Biochemist: The target is an SRPBCC family protein from Alphaproteobacteria: MPREIVIERDYAMEADAHFACVVRFDELAEAMAGQVRYEGMPEGEAVKGQSIDLRLFLYGWLPMGRWHIDVIDRDDAERLLESREHGGVAKRHDHVLTVTPLPGGGCRHRDHLIVDAGLMTAFYARSARRMYEKRHDLRQALRAGQTA

The starting design is an 83-residue minibinder: SANRLLRDLDLLEDDAMDSRGEPPFRRFLDALGEIKGEVREFRDTGITDPEIVRIRLNKFRRQVFEEYNKLGKGVREDEDANN

Where do they meet?

Structural biologist: The binder's first helix lies against a target loop carrying Tyr59, Trp61 and Leu62, and a target helix carrying Phe123, Arg126 and Arg130. Its third helix runs from that loop to another bearing target Leu119 and Met120. The structures and binding effects are plausible, but all are computed rather than measured.

Biochemist: Each round mutates the best binder so far, the baseline. What does Leu11→Asp do?

Structural biologist: It is predicted to strengthen binding and becomes the baseline. In the binder's first helix, Leu11 rests against target Tyr59 and Arg130. Aspartate keeps those contacts and adds salt bridges to target Arg130 and Lys134, plus a backbone hydrogen bond with Arg130. A negative charge probably suits this basic patch better than a hydrocarbon does.

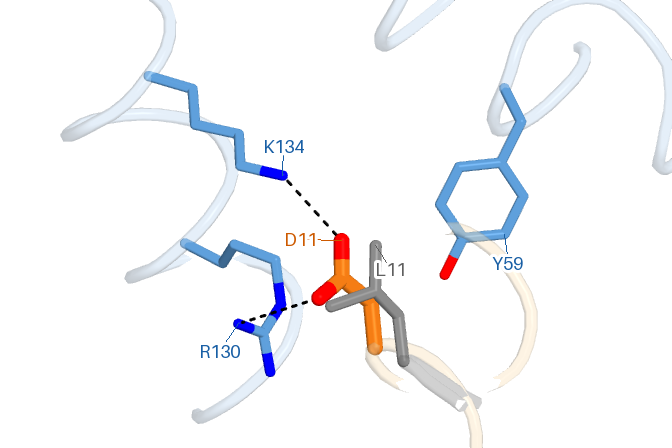
Leu11→Asp is shown with the old side chain gray, the new one orange, and target Tyr59, Arg130 and Lys134 blue. Throughout, dashed lines are the polar contacts of just the one model drawn; the text follows the consensus of the predictions, so the two can differ.

Biochemist: What about Leu12→Pro/Phe65→His?

Structural biologist: The pair ranks lower. Binder Leu12 contacts target Phe123 and makes a backbone hydrogen bond with Tyr59, whereas proline only grazes them. In the third helix, His65 keeps phenylalanine's contacts with target Leu62 and Pro63. Binder Asp14 loses salt bridges to target Arg126 and Arg130. Proline may distort the first helix, though the mutations aren't separated.

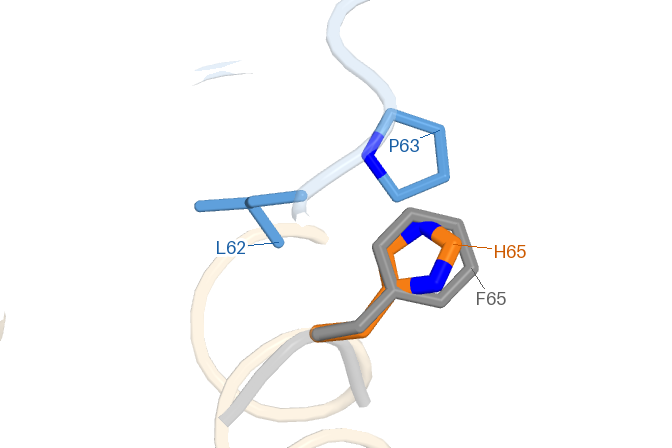
Phe65→His is shown beside target Leu62 and Pro63.

Biochemist: How does Asp15→Trp fare?

Structural biologist: It is expected to hurt badly. Asp15, in the binder's first helix, sits against target Phe123, Arg126 and Ser127 and forms a salt bridge with Arg130. Tryptophan hydrogen-bonds to Ser127 but gives up the bridge and the Arg126 contact. Lost charge and added bulk may both matter.

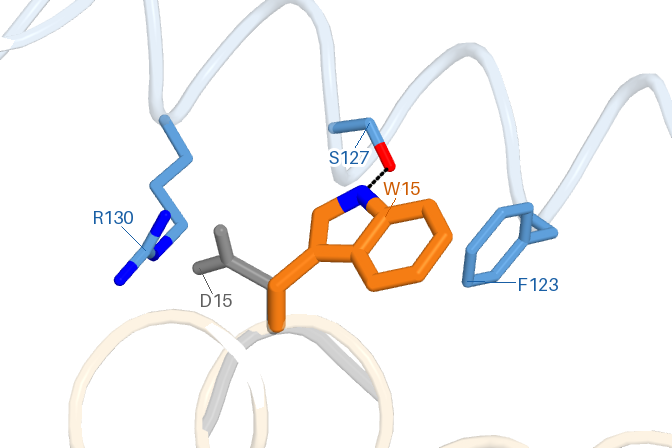
Asp15→Trp is shown with target Phe123, Ser127 and Arg130, the old binder overlaid on the new pose.

Biochemist: And Asp11→Glu/Leu12→Trp/Val75→Arg?

Structural biologist: Predicted binding is far weaker. The binder can't be placed reliably, so its new contacts are unknown. Tryptophan might crowd the space beside target Phe123, and arginine puts a charge where third-helix Val75 meets the target's nonpolar Leu119 and Met120, but no single mutation can be blamed.

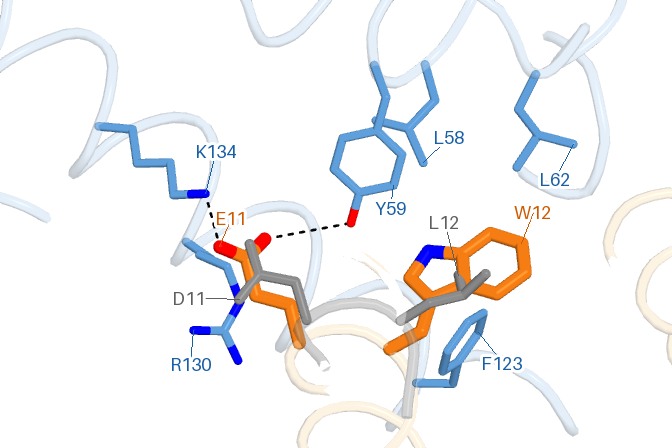
Asp11→Glu/Leu12→Trp is shown near target Tyr59, Phe123, Arg130 and Lys134.

Biochemist: What happens with Asp8→Ala/Arg61→Val/Glu79→Gly?

Structural biologist: It ranks far lower. In the baseline, binder Asp8 hydrogen-bonds with target Tyr59 and Trp61, while third-helix Arg61 and Glu79 touch target Trp61 and Leu119, respectively. Shortening all three could remove support across the site, but the variant's position is too uncertain to tell.

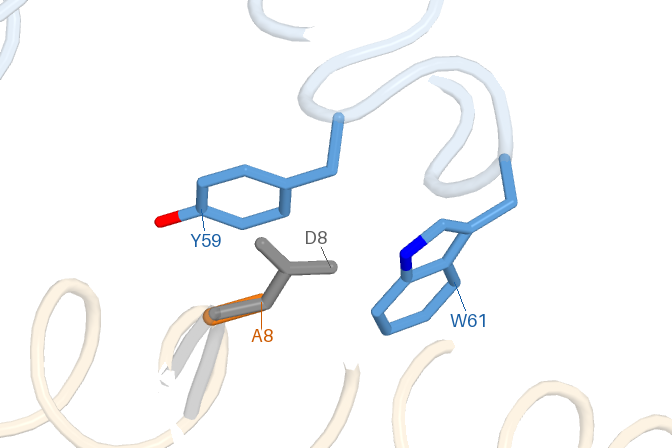
Asp8→Ala is shown with target Tyr59 and Trp61, the variant overlaid on the earlier pose.

Biochemist: And Asp8→Leu alone?

Structural biologist: The predicted effect is strongly negative. Again no trustworthy arrangement emerges. Leucine is close to aspartate in size but nonpolar, which suggests that polarity matters at this first-helix position.

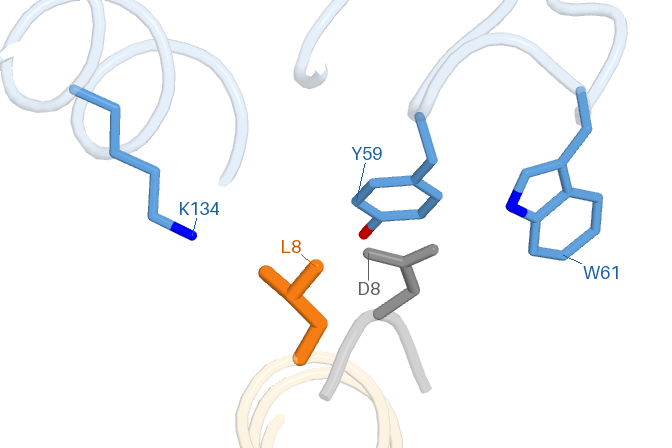
Asp8→Leu is shown with target Tyr59, Trp61 and Lys134, the variant overlaid on the earlier pose.

Biochemist: How about Asp11→Glu/Asp15→Val/Phe65→Arg?

Structural biologist: Together they are predicted to weaken binding greatly. Binder Glu11 still pairs with target Lys134, but neither it nor Val15 forms a salt bridge with target Arg130. Binder Arg65 stays against target Leu62 and Pro63. Losing both bridges to Arg130 is a plausible cause, though a charge beside those nonpolar residues could contribute.

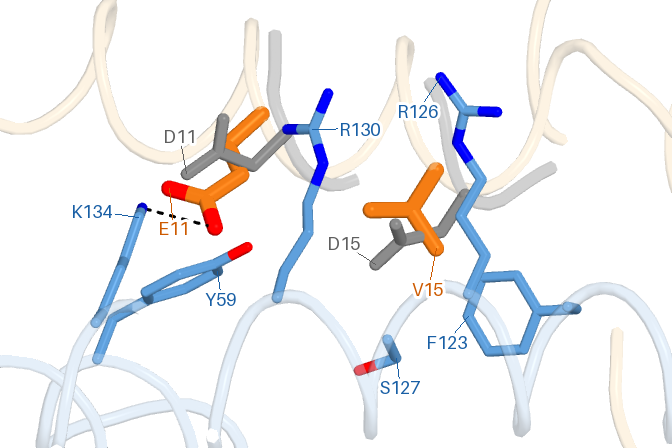
Asp11→Glu/Asp15→Val is shown with target Tyr59, Phe123, Arg126, Arg130 and Lys134.

Biochemist: What does Asp8→Thr give?

Structural biologist: It ranks lower, so the baseline still carries only Leu11→Asp. Threonine touches target Tyr59 but lacks aspartate's hydrogen bonds with that residue and Trp61, and the contacts of binder Asp11 and Leu12 shift. Aspartate's shape and charge may fit this loop in a way that polarity alone can't reproduce.

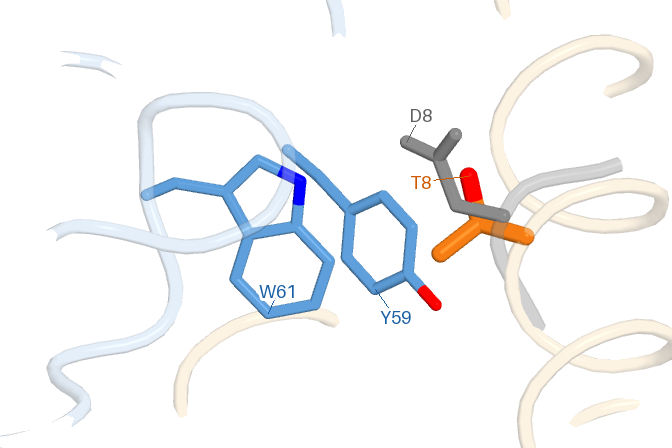
Asp8→Thr is shown beside target Tyr59 and Trp61.

Biochemist: And Asp18→Glu/Asp78→Leu?

Structural biologist: This pair is expected to help, and both are carried forward. Asp18, in a binder loop, forms a salt bridge with target Arg126; the longer glutamate pairs with target Arg3 instead and touches Ala122. In the third helix, Asp78 has no lasting contact, whereas leucine settles against target Leu119. Either the new charge pairing or the nonpolar contact could account for the gain.

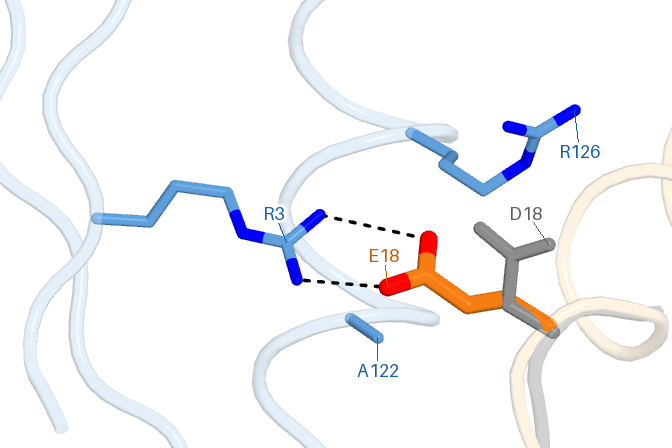
Asp18→Glu is shown with target Arg3, Ala122 and Arg126.

Biochemist: What about Asp15→Leu/Val75→Leu?

Structural biologist: Predicted binding is weaker. Binder Leu15 keeps aspartate's packing but loses the salt bridge to target Arg130. Binder Leu75 meets target Leu119 and Met120 as valine does, though binder Glu79 loses its hydrogen bond to the Leu119 backbone. The missing charge fits the earlier rounds at position 15, but either mutation may contribute.

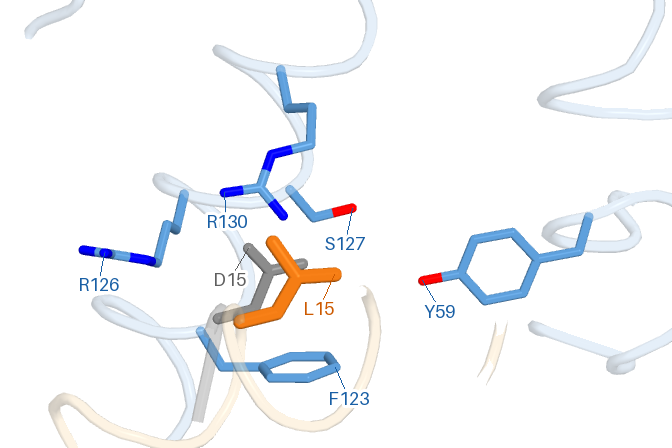
Asp15→Leu is shown among target Tyr59, Phe123, Arg126, Ser127 and Arg130.

Biochemist: How does Lys59→Ser/Phe65→Thr/Gly72→Val compare?

Structural biologist: It ranks higher, and all three third-helix mutations join the baseline. Binder Val72 reaches target Val89 and Met120, where glycine makes no consistent contact. Thr65 preserves the contacts with target Leu62 and Pro63, and position 59 stays off the interface. Binder Glu18 also gains a salt bridge to target Arg126. Filling nonpolar space with valine is an appealing explanation, but this round doesn't isolate it.

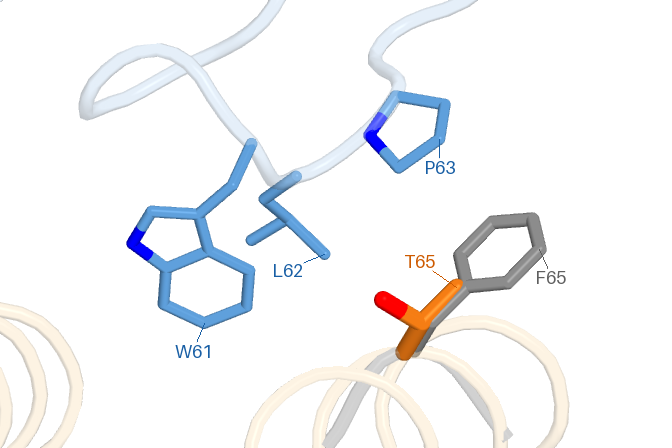
Phe65→Thr is shown beside target Trp61, Leu62 and Pro63.

Biochemist: What does Leu5→Val do?

Structural biologist: Predicted binding is about the same, so the baseline stays. Leu5, early in the binder's first helix, leans on target Trp61. The shorter valine loses that contact, which apparently contributes little.

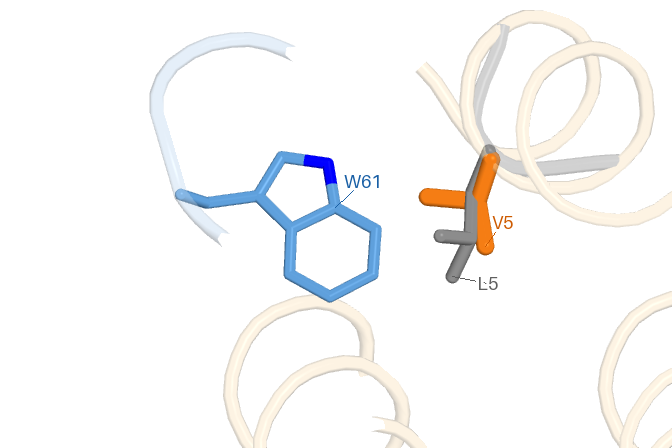
Leu5→Val is shown with target Trp61.

Biochemist: And Leu71→Phe?

Structural biologist: It ranks about level and isn't kept. Leu71, in the binder's third helix, touches target Met120. Phenylalanine also reaches target Phe123, but Phe25 in the binder's second helix loses its contact with that ring, so the changes may cancel.

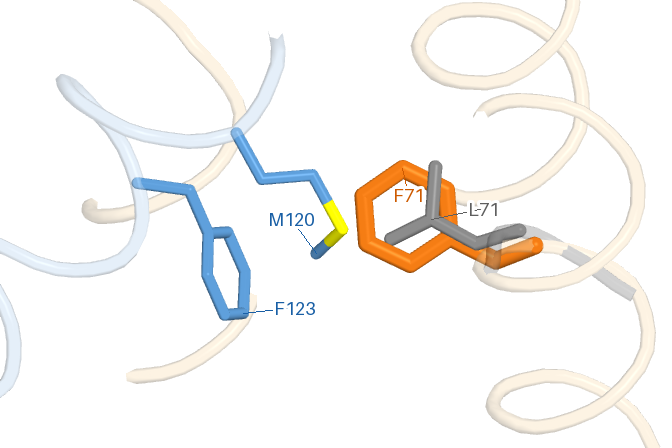
Leu71→Phe is shown beside target Met120 and Phe123.

Biochemist: What happens with Asp15→Gln?

Structural biologist: The predicted effect is negative. Glutamine retains the packing and hydrogen-bonds to target Tyr59 and Ser127, but loses the salt bridge with Arg130. The bridges from binder Asp11 to target Lys134 and from binder Glu18 to target Arg126 also disappear. Neutral hydrogen bonds seem a poor substitute for charge here.

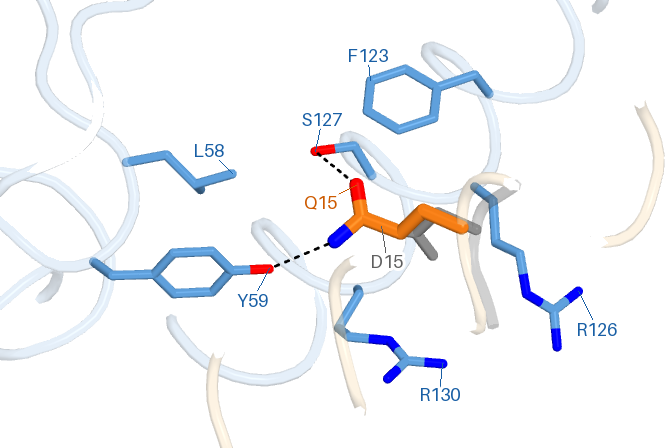
Asp15→Gln is shown among target Tyr59, Phe123, Arg126, Ser127 and Arg130.

Biochemist: How about Arg56→Ala?

Structural biologist: Predicted binding is stronger, and this becomes the baseline. Neither arginine nor alanine at this third-helix position makes a persistent contact with the target, so the contacts don't explain the gain.

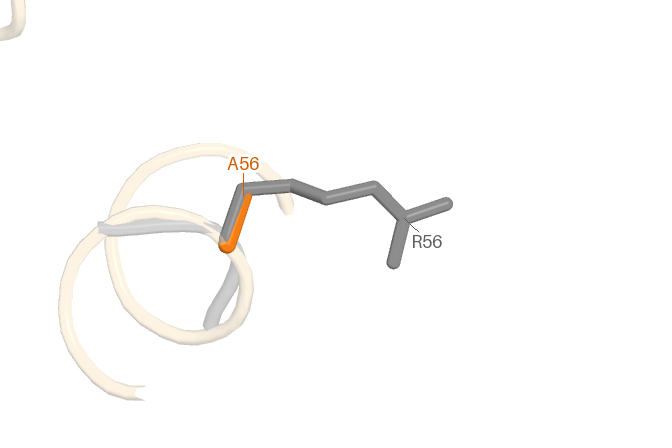
Arg56→Ala is shown with no target residue close enough to draw.

Biochemist: And Arg76→Tyr?

Structural biologist: The predicted effect is roughly neutral, and arginine stays. From the binder's third helix it only brushes target Gly88, and tyrosine is just as loosely placed by Gly88 and Val89. Binder Val72 also loses contact with target Met120.

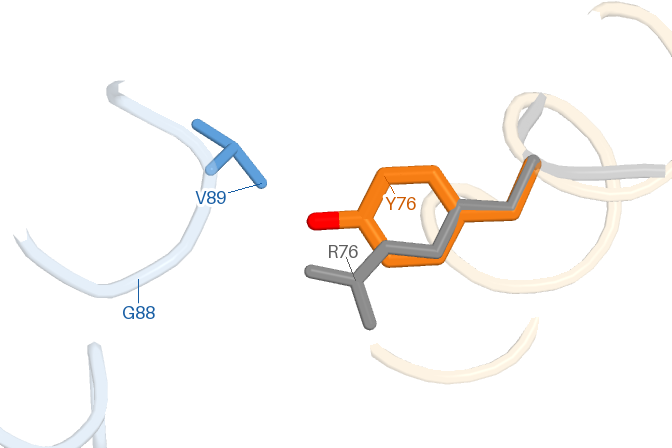
Arg76→Tyr is shown near target Gly88 and Val89.

Biochemist: What does Val75→Met give?

Structural biologist: It is expected to make little difference, so valine remains. Both side chains lie against target Leu119 and Met120. Binder Glu79 trades its hydrogen bond to the Leu119 backbone for a salt bridge with target Lys91, perhaps an even exchange.

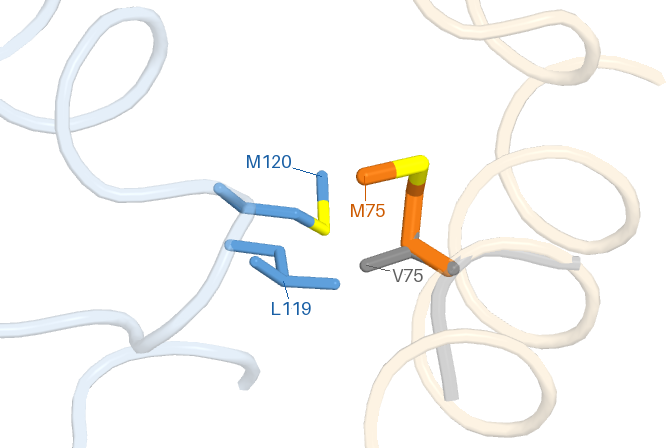
Val75→Met is shown beside target Leu119 and Met120.

Biochemist: How does Leu5→Ser fare?

Structural biologist: It ranks about the same and isn't carried forward. Serine loses the contact with target Trp61, as valine does. Binder Asp8 also loses its hydrogen bond to Trp61, suggesting that this bond alone doesn't explain the preference for aspartate at position 8.

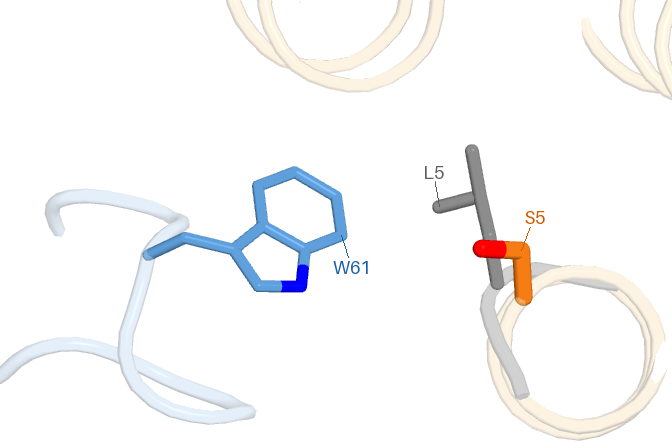
Leu5→Ser is shown with target Trp61.

Biochemist: Which design ranks highest overall?

Structural biologist: The one carrying Leu11→Asp/Asp18→Glu/Arg56→Ala/Lys59→Ser/Phe65→Thr/Gly72→Val/Asp78→Leu. It ranks far higher than the start, and its interface is predicted with confidence. Its sequence is: SANRLLRDLDDLEDDAMESRGEPPFRRFLDALGEIKGEVREFRDTGITDPEIVRIALNSFRRQVTEEYNKLVKGVRELEDANN

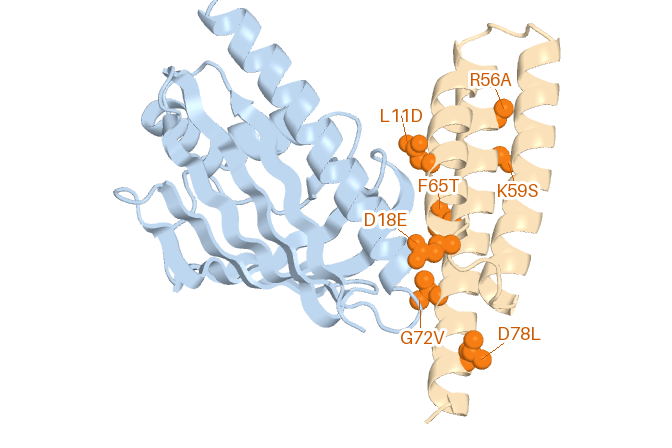
The whole final complex is shown with the target pale blue, the binder pale orange, and side chains that differ from the start as orange spheres.

Biochemist: So what does this target want from a binder?

Structural biologist: The predictions favor acidic side chains facing its basic helix: binder Asp11 against target Arg130 and Lys134, and binder Asp15 against Arg130. They also favor binder Asp8 beside target Tyr59 and Trp61. Binder Glu18 extends the charge pairing to target Arg3 and Arg126.

Elsewhere, the favored design covers nonpolar surface. Binder Leu12, Phe25 and Tyr68 surround target Phe123, while binder Leu71, Val72, Val75 and Leu78 cover the patch formed by target Val89, Leu119 and Met120. Glu18, Val72 and Leu78 arrive with other mutations, so their individual value is uncertain. Binder position 5 tolerates smaller residues, and positions 71 and 75 accept phenylalanine and methionine without gain.

The predictions argue against replacing binder Asp8 or removing the charge at position 15, especially with a bulky ring. Less certainly, since the evidence comes from combined mutations, they disfavor proline or tryptophan at position 12 and arginine facing nonpolar surface at 65 or 75.